The target was the Nudix hydrolase domain of human NUDT7, a peroxisomal coenzyme A diphosphatase. Its site consisted mainly of helices and neighboring loops, and the binder was an antibody Fv.

Target sequence: YNKYSVLLPLVAKEGKLHLLFTVRSEKLRRAPGEVCFPGGKRDPTDMDDAATALREAQEEVGLRPHQVEVVCCLVPCLIDTDTLITPFVGLIDHNFQAQPNPAEVKDVFLVPLAYFLHPQVHDQHYVTRLGHRFIN

Starting Fv: VH: EVQLVQSGAEVKKPGESLKISCKGSGYTFTNYAIGWVRQMPGKGLEWMGDIDIKYPVPYYSEKFKVQVTISADKSISTAYLQWSSLKASDTAMYYCARISRSTGSSLDYWGQGTLVTVSS VL: DIVMTQTPLSLSVTPGQPASISCRSSQSLLNDSGDSFLHWYLQKPGQSPQLLIYEASKRFEGVPDRFSGSGSGTDFTLKISRVEAEDVGVYYCMQTFRIPYTFGQGTKVEIK

In silico complex, binder last:
């Protein structure tokens, strides 16, 4: 399989949890301007799949691995029969300040976690589709 | 008590390899990152990069990205700074320091330093 | 990269008198919660640097209360209310707001 990891970054703002999303750079050939979670393809230097998510998040938005507490790993998703995406949920330190890499990321924004409590949002399918978009 | 103990001073020739170490004790090593700071003779401090220990993910400032390798062995609570081919301009004091998120990613505890001298 | 500029670069102080060191960043170090990611270190002669002040104004454990930090955003000050002989050395400011982290050029404090 082509192995990918994504980080679902939980950020506390005003006492409420939010998910951090990226907007893909308009310079990218595939899915320019689309909403994604931080993440990418596993590298031979990554000790495990969580390290992949954190390395890519650092590259994309300046998130320091020491600012992340990985609290769980969600069920891996198979995409297009050849791609396995492993999502990780991470609690982000309140001191984190986004530093978007303009080569890959146009913007970063937060969405309150309460938005995703609606029954029709299947977290695995939504995360997988968003994660797949920055595989390029 | 928190301690970072670095390997001893090194005298090397250009082209030789070197790996210096930084061993942490008195705290849970995997809960912190380790940063490396260079101080050239008579100069100020330069941040070289760091490594998260729990998820061994290194970071390199652009100036040092291809010059050094930063690594760690969490089973022995040790971080490393490594050159494959030393240059005379690598002569400096090298400090390791613990990066603490509770103090704003500041360098809260420092090793004693490793003096590296590279001369023919 | 965020450039950190210290003034003065050298300071001679009569024992028992106050000292003040300024640090200016080329960009704001202030996050949305109002915290400034500016830290102060002292490197005494022949020693490793040691943390004095973190997040602009918070004194690190074991640091004497004659050391205080102030400022926000781009302009920061370290004050020593009464300089002692053991305070001699080079003082550095450092930002951890954006990677790469950067230091000021240092301020050498001497007793005259």

All structures and effects on binding were predicted from modelled interfaces, and none was measured. Numbering runs sequentially along each chain, not by an antibody scheme, with binder residues marked VH or VL.

Initially, CDR-H2 lay across the target's helices, CDR-H3 met target His66, and the VL loops reached toward target Asn95 through Gln99.

The first mutant changed VH Ala33 to His in CDR-H1 and VL Phe97 to His in CDR-L3, and was predicted to bind far worse than the start. The alanine had rested against target His66, and the phenylalanine against target Gln97. The mutant could not be placed reliably, so crowding by the larger residue at VH 33 was only a possible explanation. Both changes were dropped.

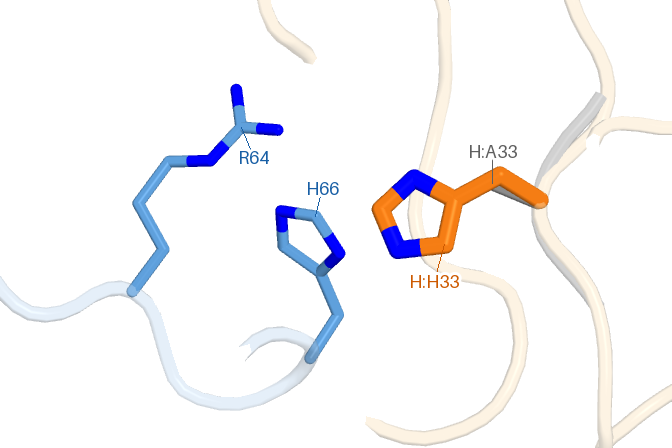
VH Ala33 to His near target Arg64 and His66, with the old binder overlaid on the new pose, the old side chain gray, the new one orange and target residues blue. These views use one predicted model apiece and draw its polar contacts as dashes; a bond that most other predictions lack is treated as absent in the text.

Changing VH Asp52 to Thr in CDR-H2 was slightly favored over the start by the calculation. Like aspartate, threonine touched target Pro65 and hydrogen-bonded to the backbone of target His66, but it also packed against that histidine. A neutral side chain with a methyl group probably suited these rings better than a carboxylate, which is costly to strip of water. This mutant became the running best.

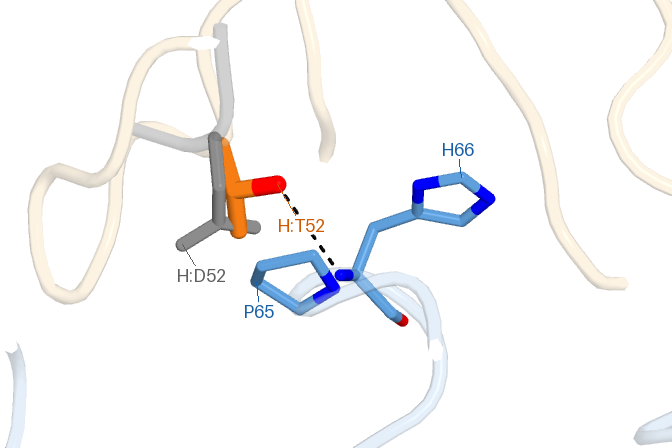
VH Asp52 to Thr beside target Pro65 and His66.

A mutant combining VH Val57 to Ile in CDR-H2 with VL Phe97 to Val was predicted to bind better than the running best. Isoleucine kept valine's contacts with target Ala51, Arg55 and Pro65 and also reached Leu54, while the smaller VL residue still met target Gln97. Fuller packing against the helix was a plausible cause, although neither change was tested alone. Both were carried forward.

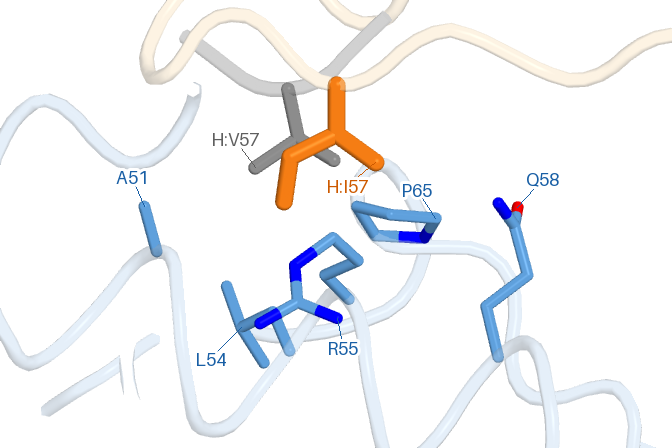
VH Val57 to Ile among target Ala51, Leu54, Arg55, Gln58 and Pro65.

Returning VH Thr52 to Asp was disfavored by the calculation. Aspartate stayed against target Pro65 but lost the packing on target His66, as did VH Ala33. This agreed with the earlier comparison and suggested that threonine helped seat the histidine. Threonine stayed.

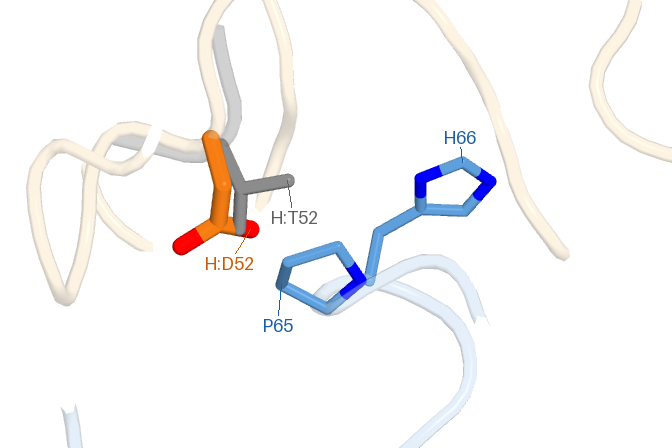
VH Thr52 to Asp beside target Pro65 and His66.

In CDR-L3, VL Arg98 to Leu left predicted binding about the same. Either side chain lay against target Gln99, which implied that this contact did not depend on a positive charge. The running best kept its arginine.

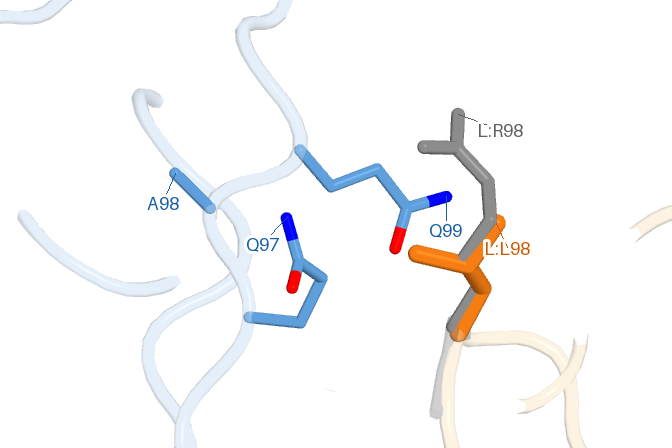
VL Arg98 to Leu with target Gln97, Ala98 and Gln99.

With VH Pro56 to Leu in CDR-H2, the Fv was predicted to bind slightly better. Proline had only grazed target Met47, whereas leucine settled against it. The longer hydrocarbon side chain likely made a better partner for the flexible, nonpolar methionine, though neighboring VH Tyr55 lost contact with target Pro65. Leucine joined the running best.

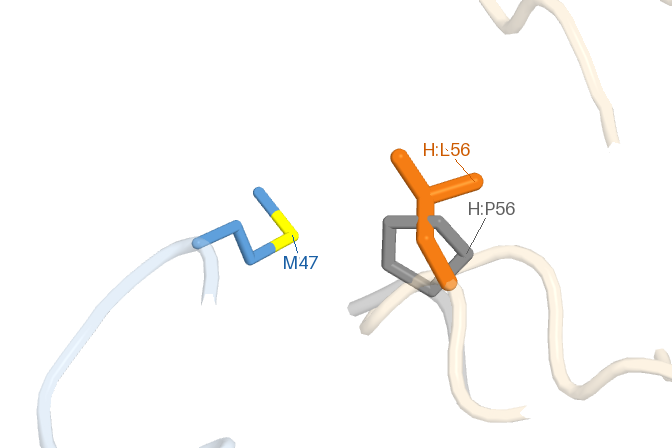
VH Pro56 to Leu next to target Met47.

The change of VL Asn31 to Thr in CDR-L1 was neither favored nor disfavored by the calculation. A hydrogen bond to the backbone of target His94 gave way to packing against target Gln97, apparently an even trade. It was not kept.

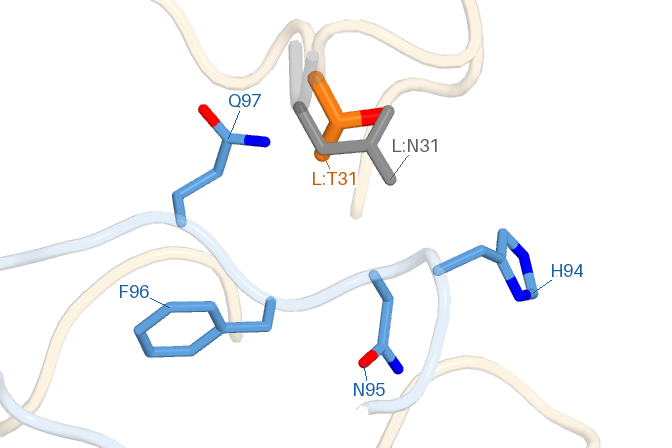
VL Asn31 to Thr with target His94, Asn95, Phe96 and Gln97.

Pairing VL Asn31 to Thr with VL Ser36 to Asn made no appreciable difference to predicted binding. Threonine again gave up the bond to target His94, this time only brushing Asn95 and Gln97. Neither residue at VL 36 engaged the target consistently. New contacts elsewhere, including a salt bridge from VL Asp32 to target Lys13, may have offset the loss. The running best stood.

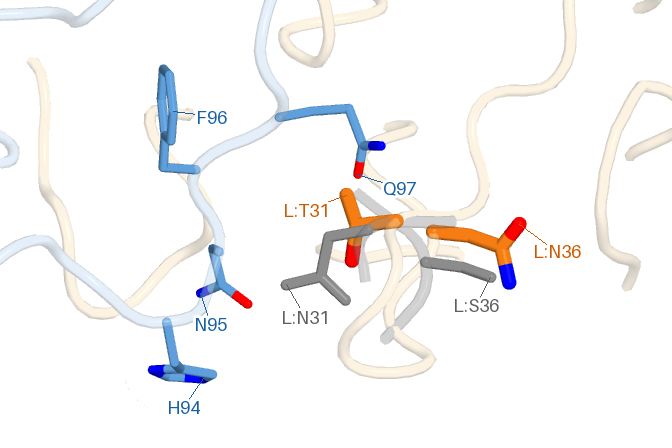
VL Asn31 to Thr and VL Ser36 to Asn with target His94, Asn95, Phe96 and Gln97.

The next mutant carried VH Thr52 to Ile and VH Ile57 to Trp, and the calculation strongly disfavored it. The old residues had both touched target Pro65, with the threonine also against His66 and the isoleucine against the helix bearing Leu54. Enlarging both may have overfilled this space, but there was no trustworthy pose to confirm it. Neither change was retained.

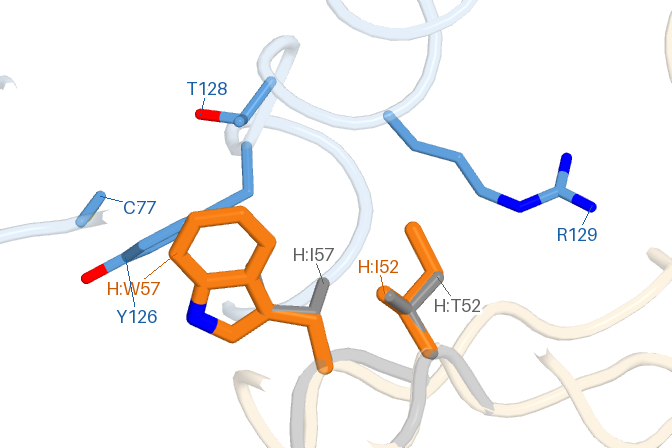
VH Ile57 to Trp and VH Thr52 to Ile, with the old binder overlaid on the new pose and target Cys77, Tyr126, Thr128 and Arg129 drawn.

Together, VH Arg101 to Val in CDR-H3 and VL Phe37 to Leu in CDR-L1 were favored by the calculation. The arginine had touched target His66, formed a salt bridge with Asp93 and made a backbone hydrogen bond to Asn95. Valine simply packed against target His66 and Asp93. Leucine preserved phenylalanine's contact with target Asn95, and VL Asn31 moved its hydrogen bond from target His94 to Asn95. An exposed salt bridge can yield little once desolvation and lost flexibility are paid for, so compact side chains may have fitted at lower cost. Their separate contributions were unknown, and both entered the running best.

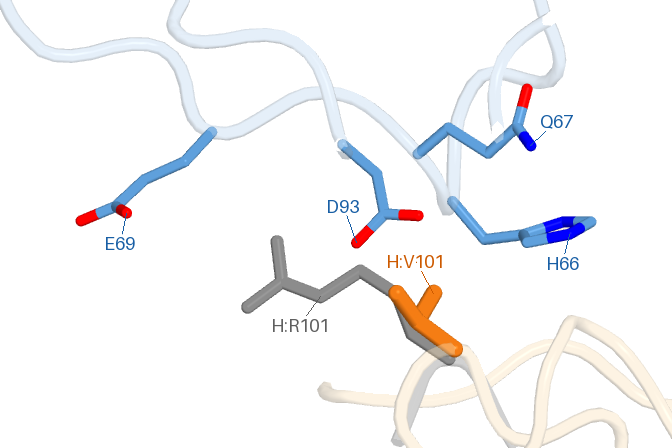
VH Arg101 to Val with target His66, Gln67, Glu69 and Asp93.

A mutant with VH Ile57 to Trp and, in CDR-L3, VL Tyr101 to Leu was predicted to bind far worse. Isoleucine had nestled among target Ala51, Leu54, Arg55 and Pro65, and tyrosine had hydrogen-bonded to target Arg64, which a leucine side chain cannot do. The new pose was too uncertain to interpret. Both tryptophan mutants had fared badly, casting suspicion on its bulk, but each included another change. The pair was discarded.

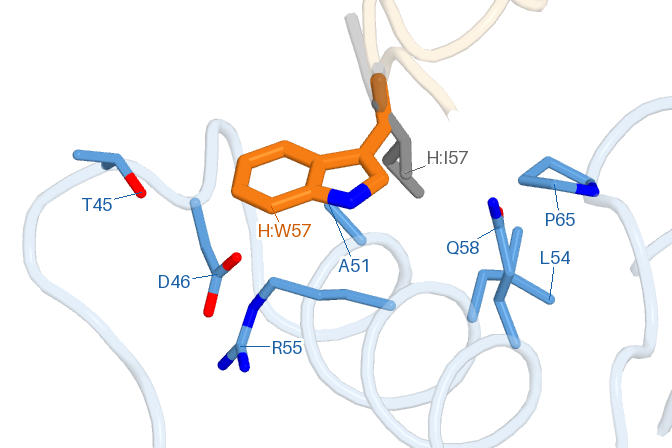
VH Ile57 to Trp with target Thr45, Asp46, Ala51, Leu54, Arg55, Gln58 and Pro65.

On the updated running best, VL Asn31 to Thr was again neutral in the calculation. Threonine kept asparagine's packing against target Asn95 without the hydrogen bond, while VL Ser33 gained one to that residue, perhaps compensating. Asparagine remained.

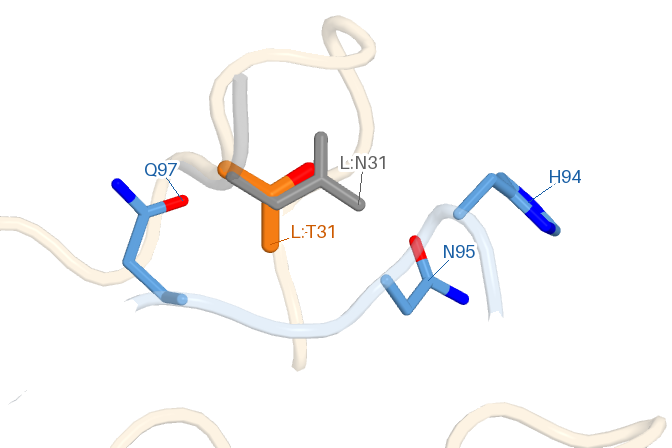
VL Asn31 to Thr near target His94, Asn95 and Gln97.

Changing VH Ser105 to Asp in CDR-H3 and VL Asp35 to Asn in CDR-L1 gave a mutant predicted to bind about as well as the running best. The new aspartate preserved serine's hydrogen bond to target His66. VL 35 went from skimming target His94 and Asn95 to hydrogen-bonding with the latter, but elsewhere VH Tyr59 lost contact with target Gln58. Gains and losses seemed to cancel, and neither change was adopted.

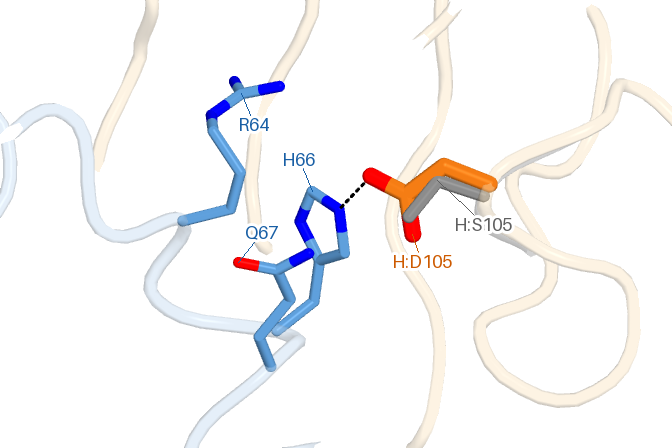
VH Ser105 to Asp with target Arg64, His66 and Gln67.

The combination of VL Arg98 to Leu and VL Ile99 to Pro was predicted to bind worse. Leucine maintained the contact with target Gln99. Isoleucine, however, had leaned on target Arg64 and made a backbone hydrogen bond to target Gln99, and proline scarcely reached either. Because the leucine alone had been neutral earlier, the likelier cause was proline, which constrains the backbone and lacks an amide hydrogen. The running best was unchanged.

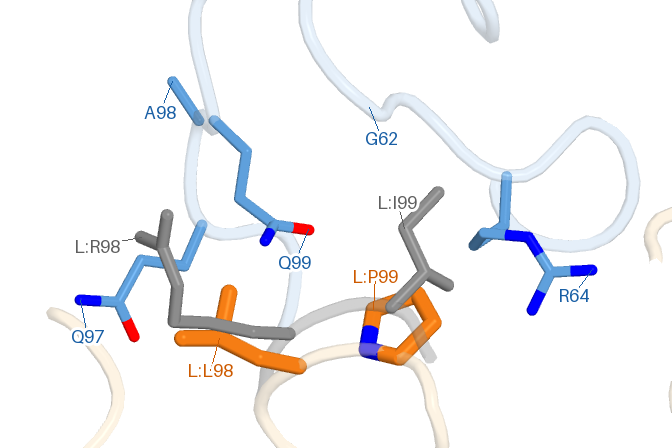
VL Ile99 to Pro and VL Arg98 to Leu with target Gly62, Arg64, Gln97, Ala98 and Gln99.

The best design overall carried VH Asp52 to Thr, Pro56 to Leu, Val57 to Ile and Arg101 to Val, plus VL Phe37 to Leu and Phe97 to Val. It was predicted to bind far better than the start, with a confidently modelled interface.

Final Fv: VH: EVQLVQSGAEVKKPGESLKISCKGSGYTFTNYAIGWVRQMPGKGLEWMGDITIKYLIPYYSEKFKVQVTISADKSISTAYLQWSSLKASDTAMYYCARISVSTGSSLDYWGQGTLVTVSS VL: DIVMTQTPLSLSVTPGQPASISCRSSQSLLNDSGDSLLHWYLQKPGQSPQLLIYEASKRFEGVPDRFSGSGSGTDFTLKISRVEAEDVGVYYCMQTVRIPYTFGQGTKVEIK

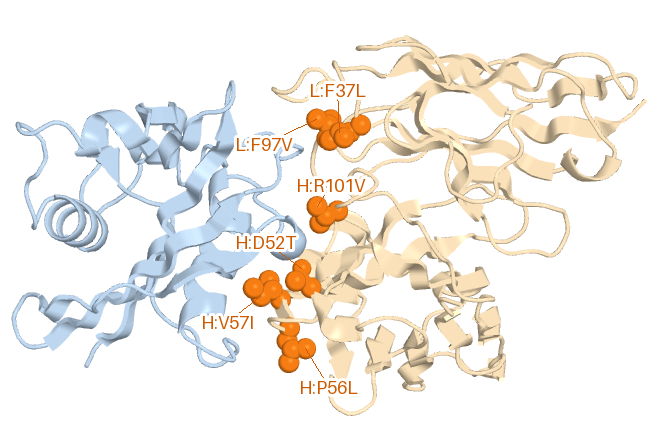
The whole final complex, with the target pale blue, the binder pale orange and side chains that differ from the start as orange spheres.

Against this target, the predictions favored moderately sized aliphatic side chains in CDR-H2: leucine at VH 56 for target Met47, and isoleucine at VH 57 for the patch around target Leu54. Beside target Pro65 and His66, they preferred neutral threonine to aspartate at VH 52. Valine at VH 101 and VL 97 and leucine at VL 37 were also favored, though, like VH Ile57, only within paired changes.

The favored designs kept VH Asp50 and VL Tyr101 as polar partners for target Arg64, a hydrogen-bonding residue at VH 105 for target His66, and VL Ile99 near target Arg64 and Gln99. Polar swaps in CDR-L1 offered no predicted gain. The predictions argued against tryptophan at VH 57, proline at VL 99 and the histidine pair at VH 33 and VL 97. Isoleucine at VH 52 and leucine at VL 101 also remained suspect, with all these warnings resting on double mutants.